Scientist: The target is a bacterial DNA-binding transcriptional regulator of the PadR family.

Target sequence: MNRSHLGEMELMVLLVVVRLGDNAYGVPISKELLILAEREVSLGSIYAALGRLESKGFVSSSLGEPTPERGGRAKQYFRVTNSGVQALKLTRVTLTRLWNDVPLLQ

Starting minibinder: DEEELEALMEELEEEFGEDDEEIEDAMGLFTFLYRKAMRNGGNLSGLERFANAFAKSSKNVEDPDLRKALQRLAKKFKKFIKKLKQ

Backbone model:
Amino acid sequence: MNRSHLGEMELMVLLVVVRLGDNAYGVPISKELLILAEREVSLGSIYAALGRLESKGFVSSSLGEPTPERGGRAKQYFRVTNSGVQALKLTRVTLTRLWNDVPLLQ
Amino acid sequence: DEEELEALMEELEEEFGEDDEEIEDAMGLFTFLYRKAMRNGGNLSGLERFANAFAKSSKNVEDPDLRKALQRLAKKFKKFIKKLKQ
């Protein structure tokens, strides 16, 4: 296994980026983590995870046009890359295999 | 480098706290862009473009208290960038 392994926060953030499609930036990511994972995660932690994901090539970012939702303020959008999708798929397979071999968890 | 960013973020958290998602988002995004600039040989152009766009758009915020807070935040971002360039 190389250094492209996803940490727990990176895994959750990357999954949420996939879920959000064209609207992925800090605030919607935080709200989705609270709703779906019941995790209160600071925006600082989310942006730190996004930086690590971008470094690994799993997300790309662009400075987006203002939207009505924020009164026209600039924001940076994040999108999953093909490598990011493959990293997610590999992680799911790996975790599933590990989970299935533990009788206490069955 | 990281020490100066961390000192700035501590200062900003004390001044603004966690009372507004837009302020917290801007602070998080600034750290993301700073770290990206440092990975790219210290090229501050992206960070400067963000700080300028943030300052410009903050003038259009209808809530006067939030508008003033965002303008203060923009000044802090620009001051920090100016120090980095000297």
């Amino acid at each position: 296994m190389n250094r492209s392994h996803l940490g727990e926060m990176e895994l959750m953030v990357l999954l949420v980026v996939v879920r959000l499609g064209d609207n992925a930036y800090g605030v919607p990511i935080s709200k989705e983590l609270l709703i779906l994972a019941e995790r209160e995660v600071s925006l600082g932690s989310i942006y730190a995870a996004l930086g690590r994901l971008e470094s690994k090539g799993f997300v790309s970012s662009s400075l987006g046009e203002p939207t009505p939702e924020r009164g026209g303020r600039a924001k940076q959008y994040f999108r999953v890359t093909n490598s990011g999708v493959q990293a997610l798929k590999l992680t799911r397979v790996t975790l599933t295999r590990l989970w299935n071999d533990v009788p206490l968890l069955q | 480098d990281e020490e100066e960013l961390e000192a700035l973020m501590e200062e900003l958290e004390e001044e603004f706290g966690e009372d507004d998602e837009e302020i917290e988002d801007a602070m998080g995004l600034f750290t993301f862009l700073y770290r990206k600039a440092m990975r790219n040989g210290g090229n501050l152009s992206g960070l400067e473009r963000f700080a300028n766009a943030f300052a410009k758009s903050s003038k259009n915020v209808e809530d006067p208290d939030l508008r003033k807070a965002l303008q203060r935040l923009a000044k802090k971002f620009k001051k920090f960038i100016k120090k980095l360039k000297q």

Colleague: Every structure and every effect on binding here is predicted by computer rather than measured.

Scientist: What does Glu22Ile/Leu29His do to the binder?

Colleague: Glu22 starts in a salt bridge with target Arg73, and Leu29 lies against target Tyr47 and Gln76. The mutant is a large predicted loss. His29 adds hydrogen bonds to both its neighbours, while Ile22 still touches Arg73 but cannot pair with its charge. Either mutation could be responsible.

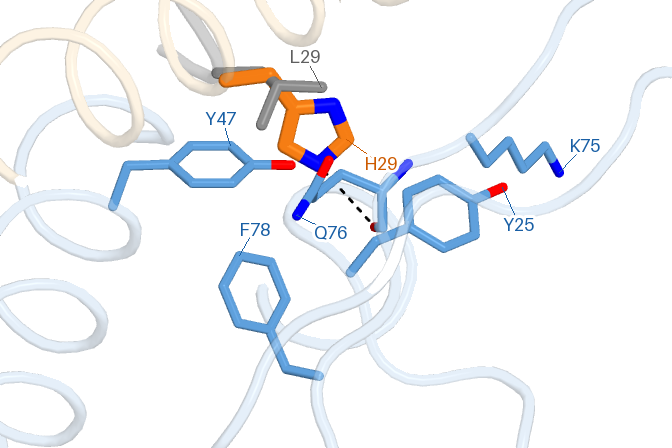
Leu29His near target Tyr47, Gln76 and Phe78, with the old side chain gray, the new one orange and target residues blue. The close-ups each come from a single predicted structure, whose polar contacts are dashed; the text goes by what most predictions agree on, which may be fewer bonds.

Scientist: And Leu33Asn/Lys36Arg, again from the start?

Colleague: Leu33 grazes target Gln76; Lys36 forms a salt bridge with target Glu54 and a hydrogen bond with target Ser61. The pair is expected to help and becomes the current lead. Arg36 keeps both links, Asn33 hydrogen-bonds to Gln76, and binder Asp25 gains a salt bridge to target Arg73. An amide plausibly suits Gln76 better than leucine, but neither mutation can be credited alone.

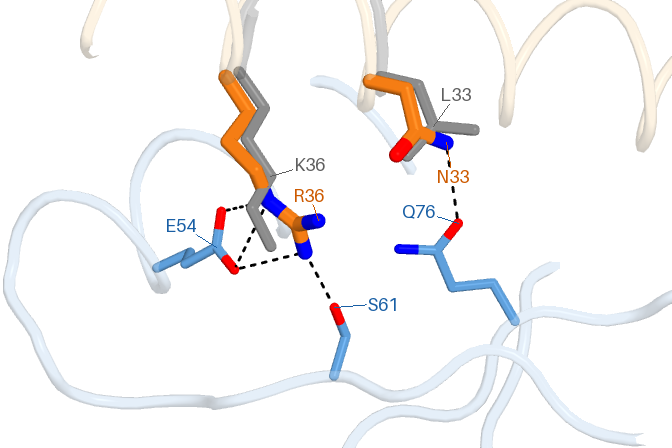
Leu33Asn/Lys36Arg with target Glu54, Ser61 and Gln76.

Scientist: What about Phe32Lys?

Colleague: Phe32 nestles among target Tyr47, Leu50, Gly51, Glu54 and Phe78. The mutant comes out far behind the current lead in the prediction. It cannot be placed reliably on the target, probably because a flexible, charged chain is a poor substitute for a ring in that largely nonpolar patch.

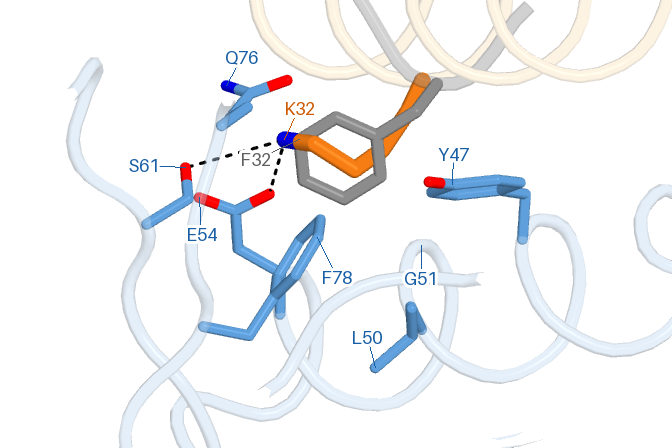
Phe32Lys with target Tyr47, Leu50, Gly51, Glu54 and Phe78.

Scientist: How does Phe32His/Ala53Val fare?

Colleague: Phe32 occupies that same patch, and Ala53 touches target Leu63. This is expected to be a weaker binder. Val53 still meets Leu63; His32 hydrogen-bonds to target Glu54 and touches Phe78, but loses Tyr47, Leu50 and Gly51. That lost packing is the likely cost, though valine may contribute.

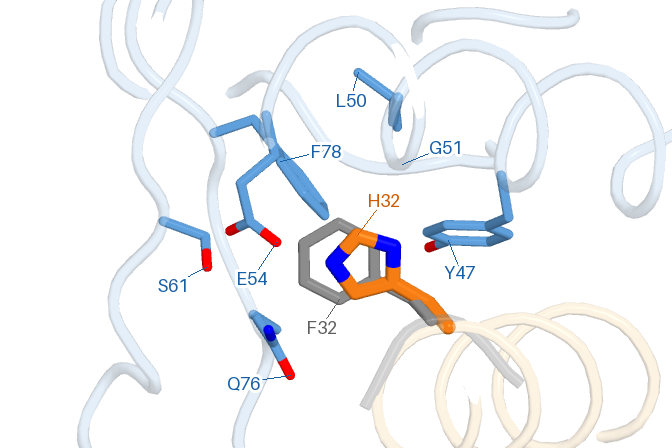
Phe32His with target Tyr47, Leu50, Glu54 and Phe78.

Scientist: And Leu29Phe?

Colleague: In the current lead, Leu29 contacts target Tyr47, Gln76 and Phe78. The mutation is expected to hurt. The ring trades target Phe78 for Tyr25 and Lys75, and binder Phe32 loses target Tyr47. Extra bulk here may disturb the seating of Phe32.

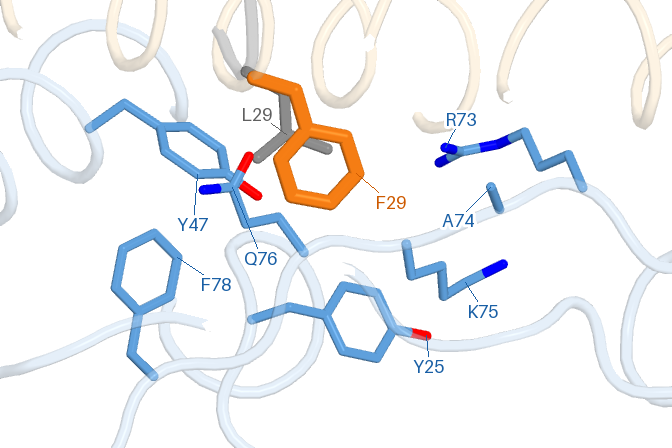
Leu29Phe with target Tyr25, Tyr47, Lys75, Gln76 and Phe78.

Scientist: What happens with Arg36Asn?

Colleague: Arg36 pairs with the charge of target Glu54 and hydrogen-bonds to target Ser61. The result is a predicted loss. Asn36 makes only a hydrogen bond to Glu54, and binder Phe32 again parts from target Tyr47. That shift may matter as much as the missing salt bridge, or more.

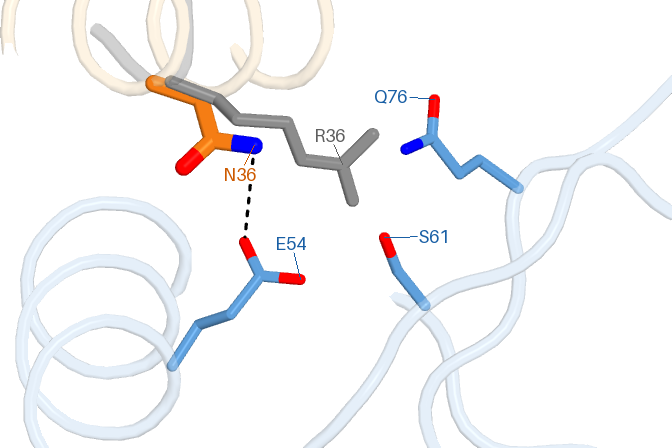
Arg36Asn with target Glu54, Ser61 and Gln76.

Scientist: How about Glu22Tyr/Arg39Gly?

Colleague: Glu22 forms salt bridges with target Arg73 and Lys75, while Arg39 bridges to target Glu54 and touches Ser55. This is expected to be a much weaker binder. Tyr22 rests on Arg73 and hydrogen-bonds to the backbone of target Ala74, but Gly39 makes no lasting contact, and binder Asp25 and Phe54 both let go of Arg73. Lost charge pairs probably hurt, and glycine may loosen the helix; the effects cannot be separated.

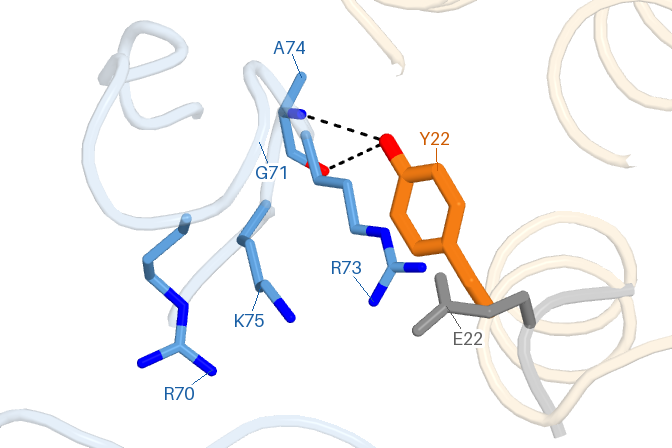
Glu22Tyr with target Arg73, Ala74 and Lys75.

Scientist: What does Phe32Ile do?

Colleague: It replaces the ring lying among target Tyr47, Leu50, Gly51, Glu54 and Phe78. The predicted loss is large, and no dependable binding arrangement emerges. Being hydrophobic is apparently not enough: a shorter, branched side chain probably cannot cover what the flat ring does.

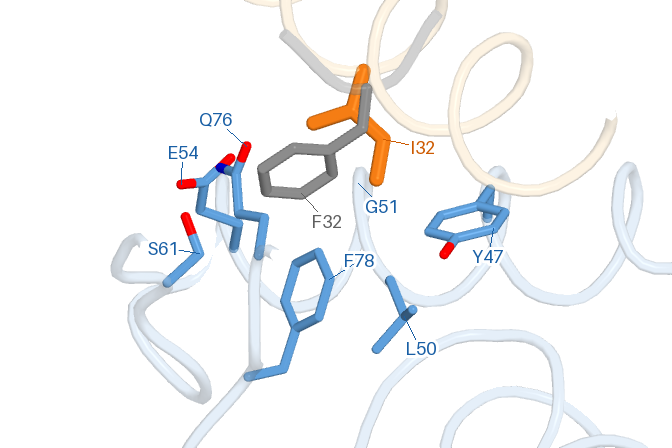
Phe32Ile with target Tyr47, Leu50, Gly51 and Phe78.

Scientist: And Asp25Met?

Colleague: Asp25 sits against target Tyr25, Val27 and Tyr47, with a hydrogen bond to Tyr47 and a salt bridge to target Arg73. The mutation is expected to hurt badly. The complex is too uncertain to read contacts from, but the site seems to need a compact carboxylate, whose bonds methionine cannot reproduce.

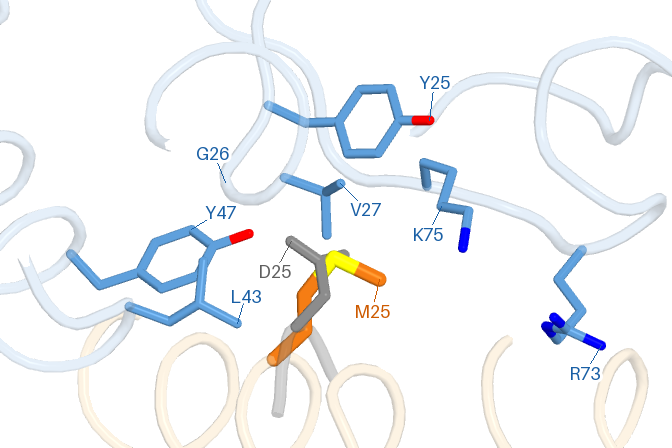
Asp25Met with target Tyr25, Val27, Tyr47 and Arg73.

Scientist: Where does Glu21Gln/Ala53Pro land?

Colleague: Glu21 touches target Val27 and forms a salt bridge with target Lys31; Ala53 meets target Leu63. The prediction is about level, so the current lead stays. Gln21 keeps only Val27, while Pro53 contacts target Arg73 and makes a backbone hydrogen bond with target Ala74. The Lys31 bridge may be dispensable, or gains and losses may cancel.

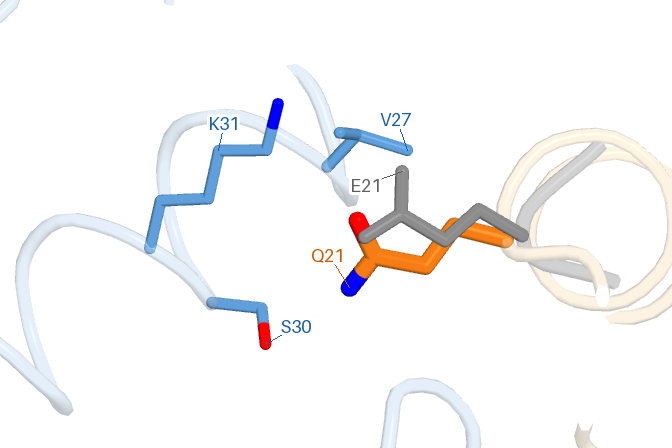
Glu21Gln with target Val27, Ser30 and Lys31.

Scientist: What about Ala26Tyr/Phe32Thr?

Colleague: Ala26 only brushes target Arg73, and Phe32 fills the patch by target Tyr47 and Phe78. The mutant falls far behind in the prediction, with no trustworthy placement. Removing the ring is a likely cause, given the other Phe32 mutants, although the bulky tyrosine could add to it.

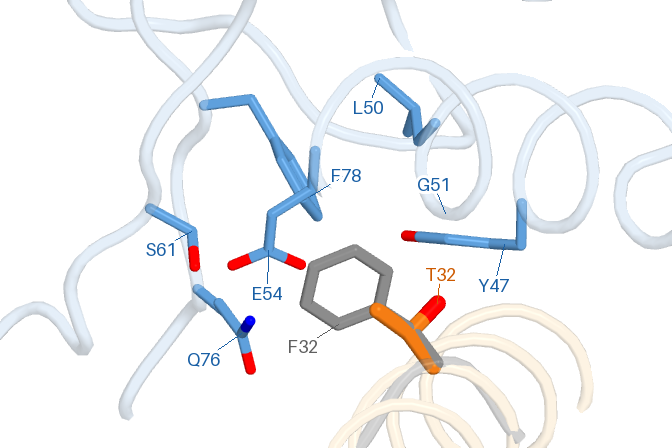
Phe32Thr with target Tyr47, Leu50, Gly51 and Phe78.

Scientist: And Glu24Gln?

Colleague: Glu24 has only a glancing contact with target Leu43. This mutant comes out ahead in the prediction and becomes the current lead. Gln24 is just as marginal to the interface, and binder Leu29 loses target Phe78. The contacts don't explain the gain.

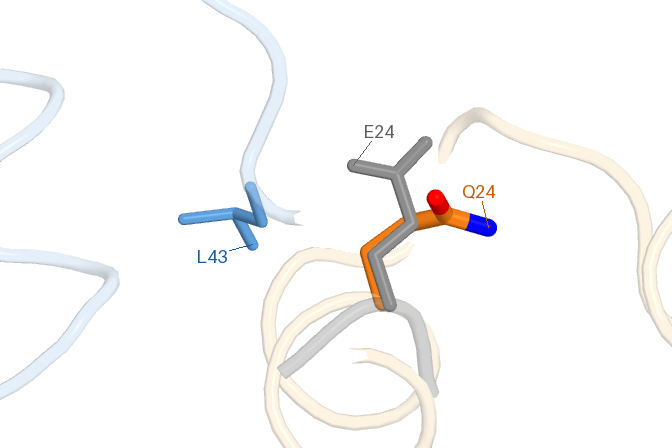
Glu24Gln with target Leu43.

Scientist: How does Leu29Ala fare?

Colleague: Leu29 now touches target Tyr47 and Gln76. The mutant is expected to be a stronger binder and takes over as the current lead. Ala29 keeps only Tyr47, but binder Asp25 gains hydrogen bonds to the backbone of target Gly26 and Val27, and binder Phe32 reaches target Ser61. A small side chain may let the helix settle closer, which also fits the predicted losses of the mutants carrying phenylalanine or histidine here.

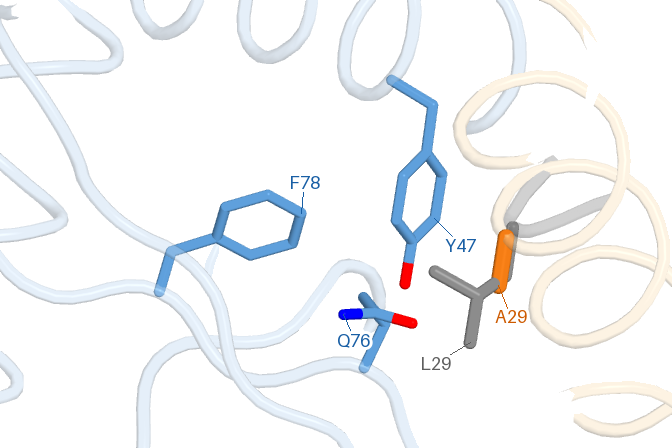
Leu29Ala with target Tyr47, Gln76 and Phe78.

Scientist: What does Arg36Ser do?

Colleague: Arg36 still links to target Glu54 and Ser61. Predicted binding is essentially unchanged, and arginine stays. Ser36 hydrogen-bonds to Glu54, so this salt bridge seems optional. Unlike in the asparagine mutant, binder Phe32 keeps target Tyr47, but asparagine was tried on an earlier lead, so the comparison is indirect.

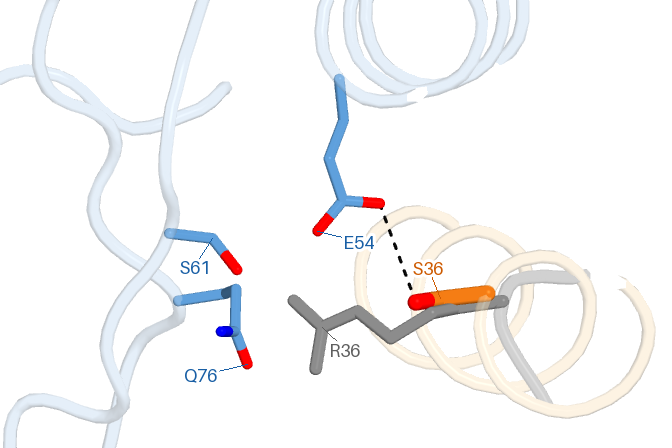
Arg36Ser with target Glu54, Ser61 and Gln76.

Scientist: And Met9Ile?

Colleague: Met9, in the first helix, has no persistent partner on the target. The prediction is a near tie, and the mutation is not kept. Ile9 also stays out of the interface, which probably explains it, though binder Val61 picks up target Gly72.

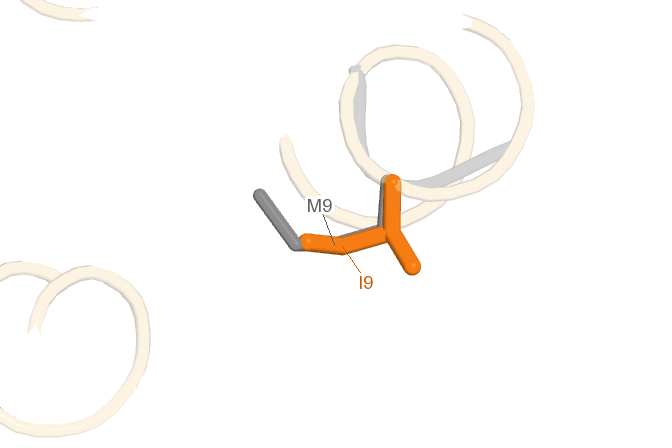
Met9Ile, with no target residue near enough to draw.

Scientist: What about Arg49Ala?

Colleague: Arg49, in the third helix, skims target Leu63. The mutation is expected to make little difference, so the current lead stands. Ala49 skims it too, while binder Phe50 loses its contact with Leu63, suggesting that this edge is tolerant.

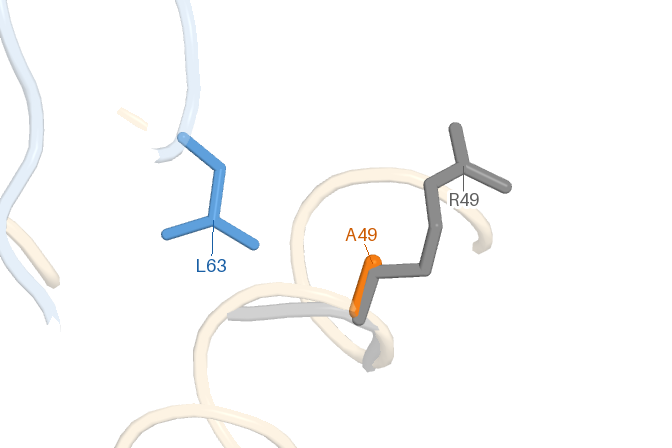
Arg49Ala with target Leu63.

Scientist: Which design is best overall?

Colleague: The one carrying Glu24Gln/Leu29Ala/Leu33Asn/Lys36Arg. It comes out far ahead of the start in the prediction, with a confidently modelled interface.

Its sequence: DEEELEALMEELEEEFGEDDEEIQDAMGAFTFNYRRAMRNGGNLSGLERFANAFAKSSKNVEDPDLRKALQRLAKKFKKFIKKLKQ

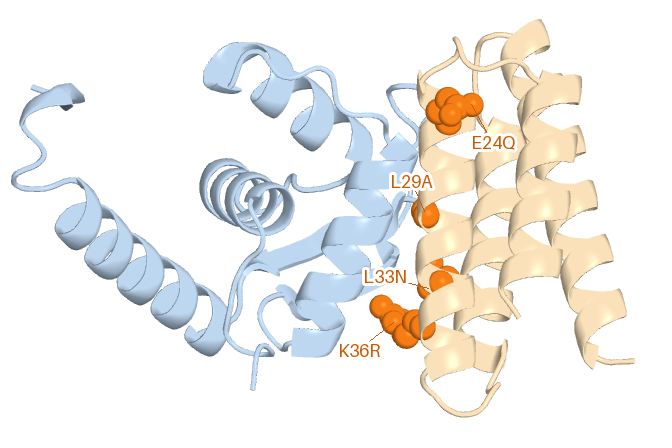
The final complex, with the target pale blue, the binder pale orange and side chains that differ from the start as orange spheres.

Scientist: So what does this target want from a binder?

Colleague: The predictions favor a second helix anchored by Phe32 and Asp25: an aromatic ring for the patch around target Tyr47, Leu50 and Phe78, and a short acid for target Tyr47, Arg73 and the backbone of Gly26 and Val27. Between them, binder position 29 does best with a small alanine. At binder position 24, neutral glutamine is preferred to glutamate, for unclear reasons.

Around that core, they favor complementary polar groups: binder Glu22 facing target Arg73, binder Arg39 facing target Glu54, and binder Asn33 facing target Gln76, though each was only changed in a double mutant. Binder position 36 accepts arginine or serine in the final design, and positions 9 and 49 look tolerant. The predictions argue against replacing either anchor, adding bulk at 29, using asparagine at 36, or removing the charges at 22 and 39 together.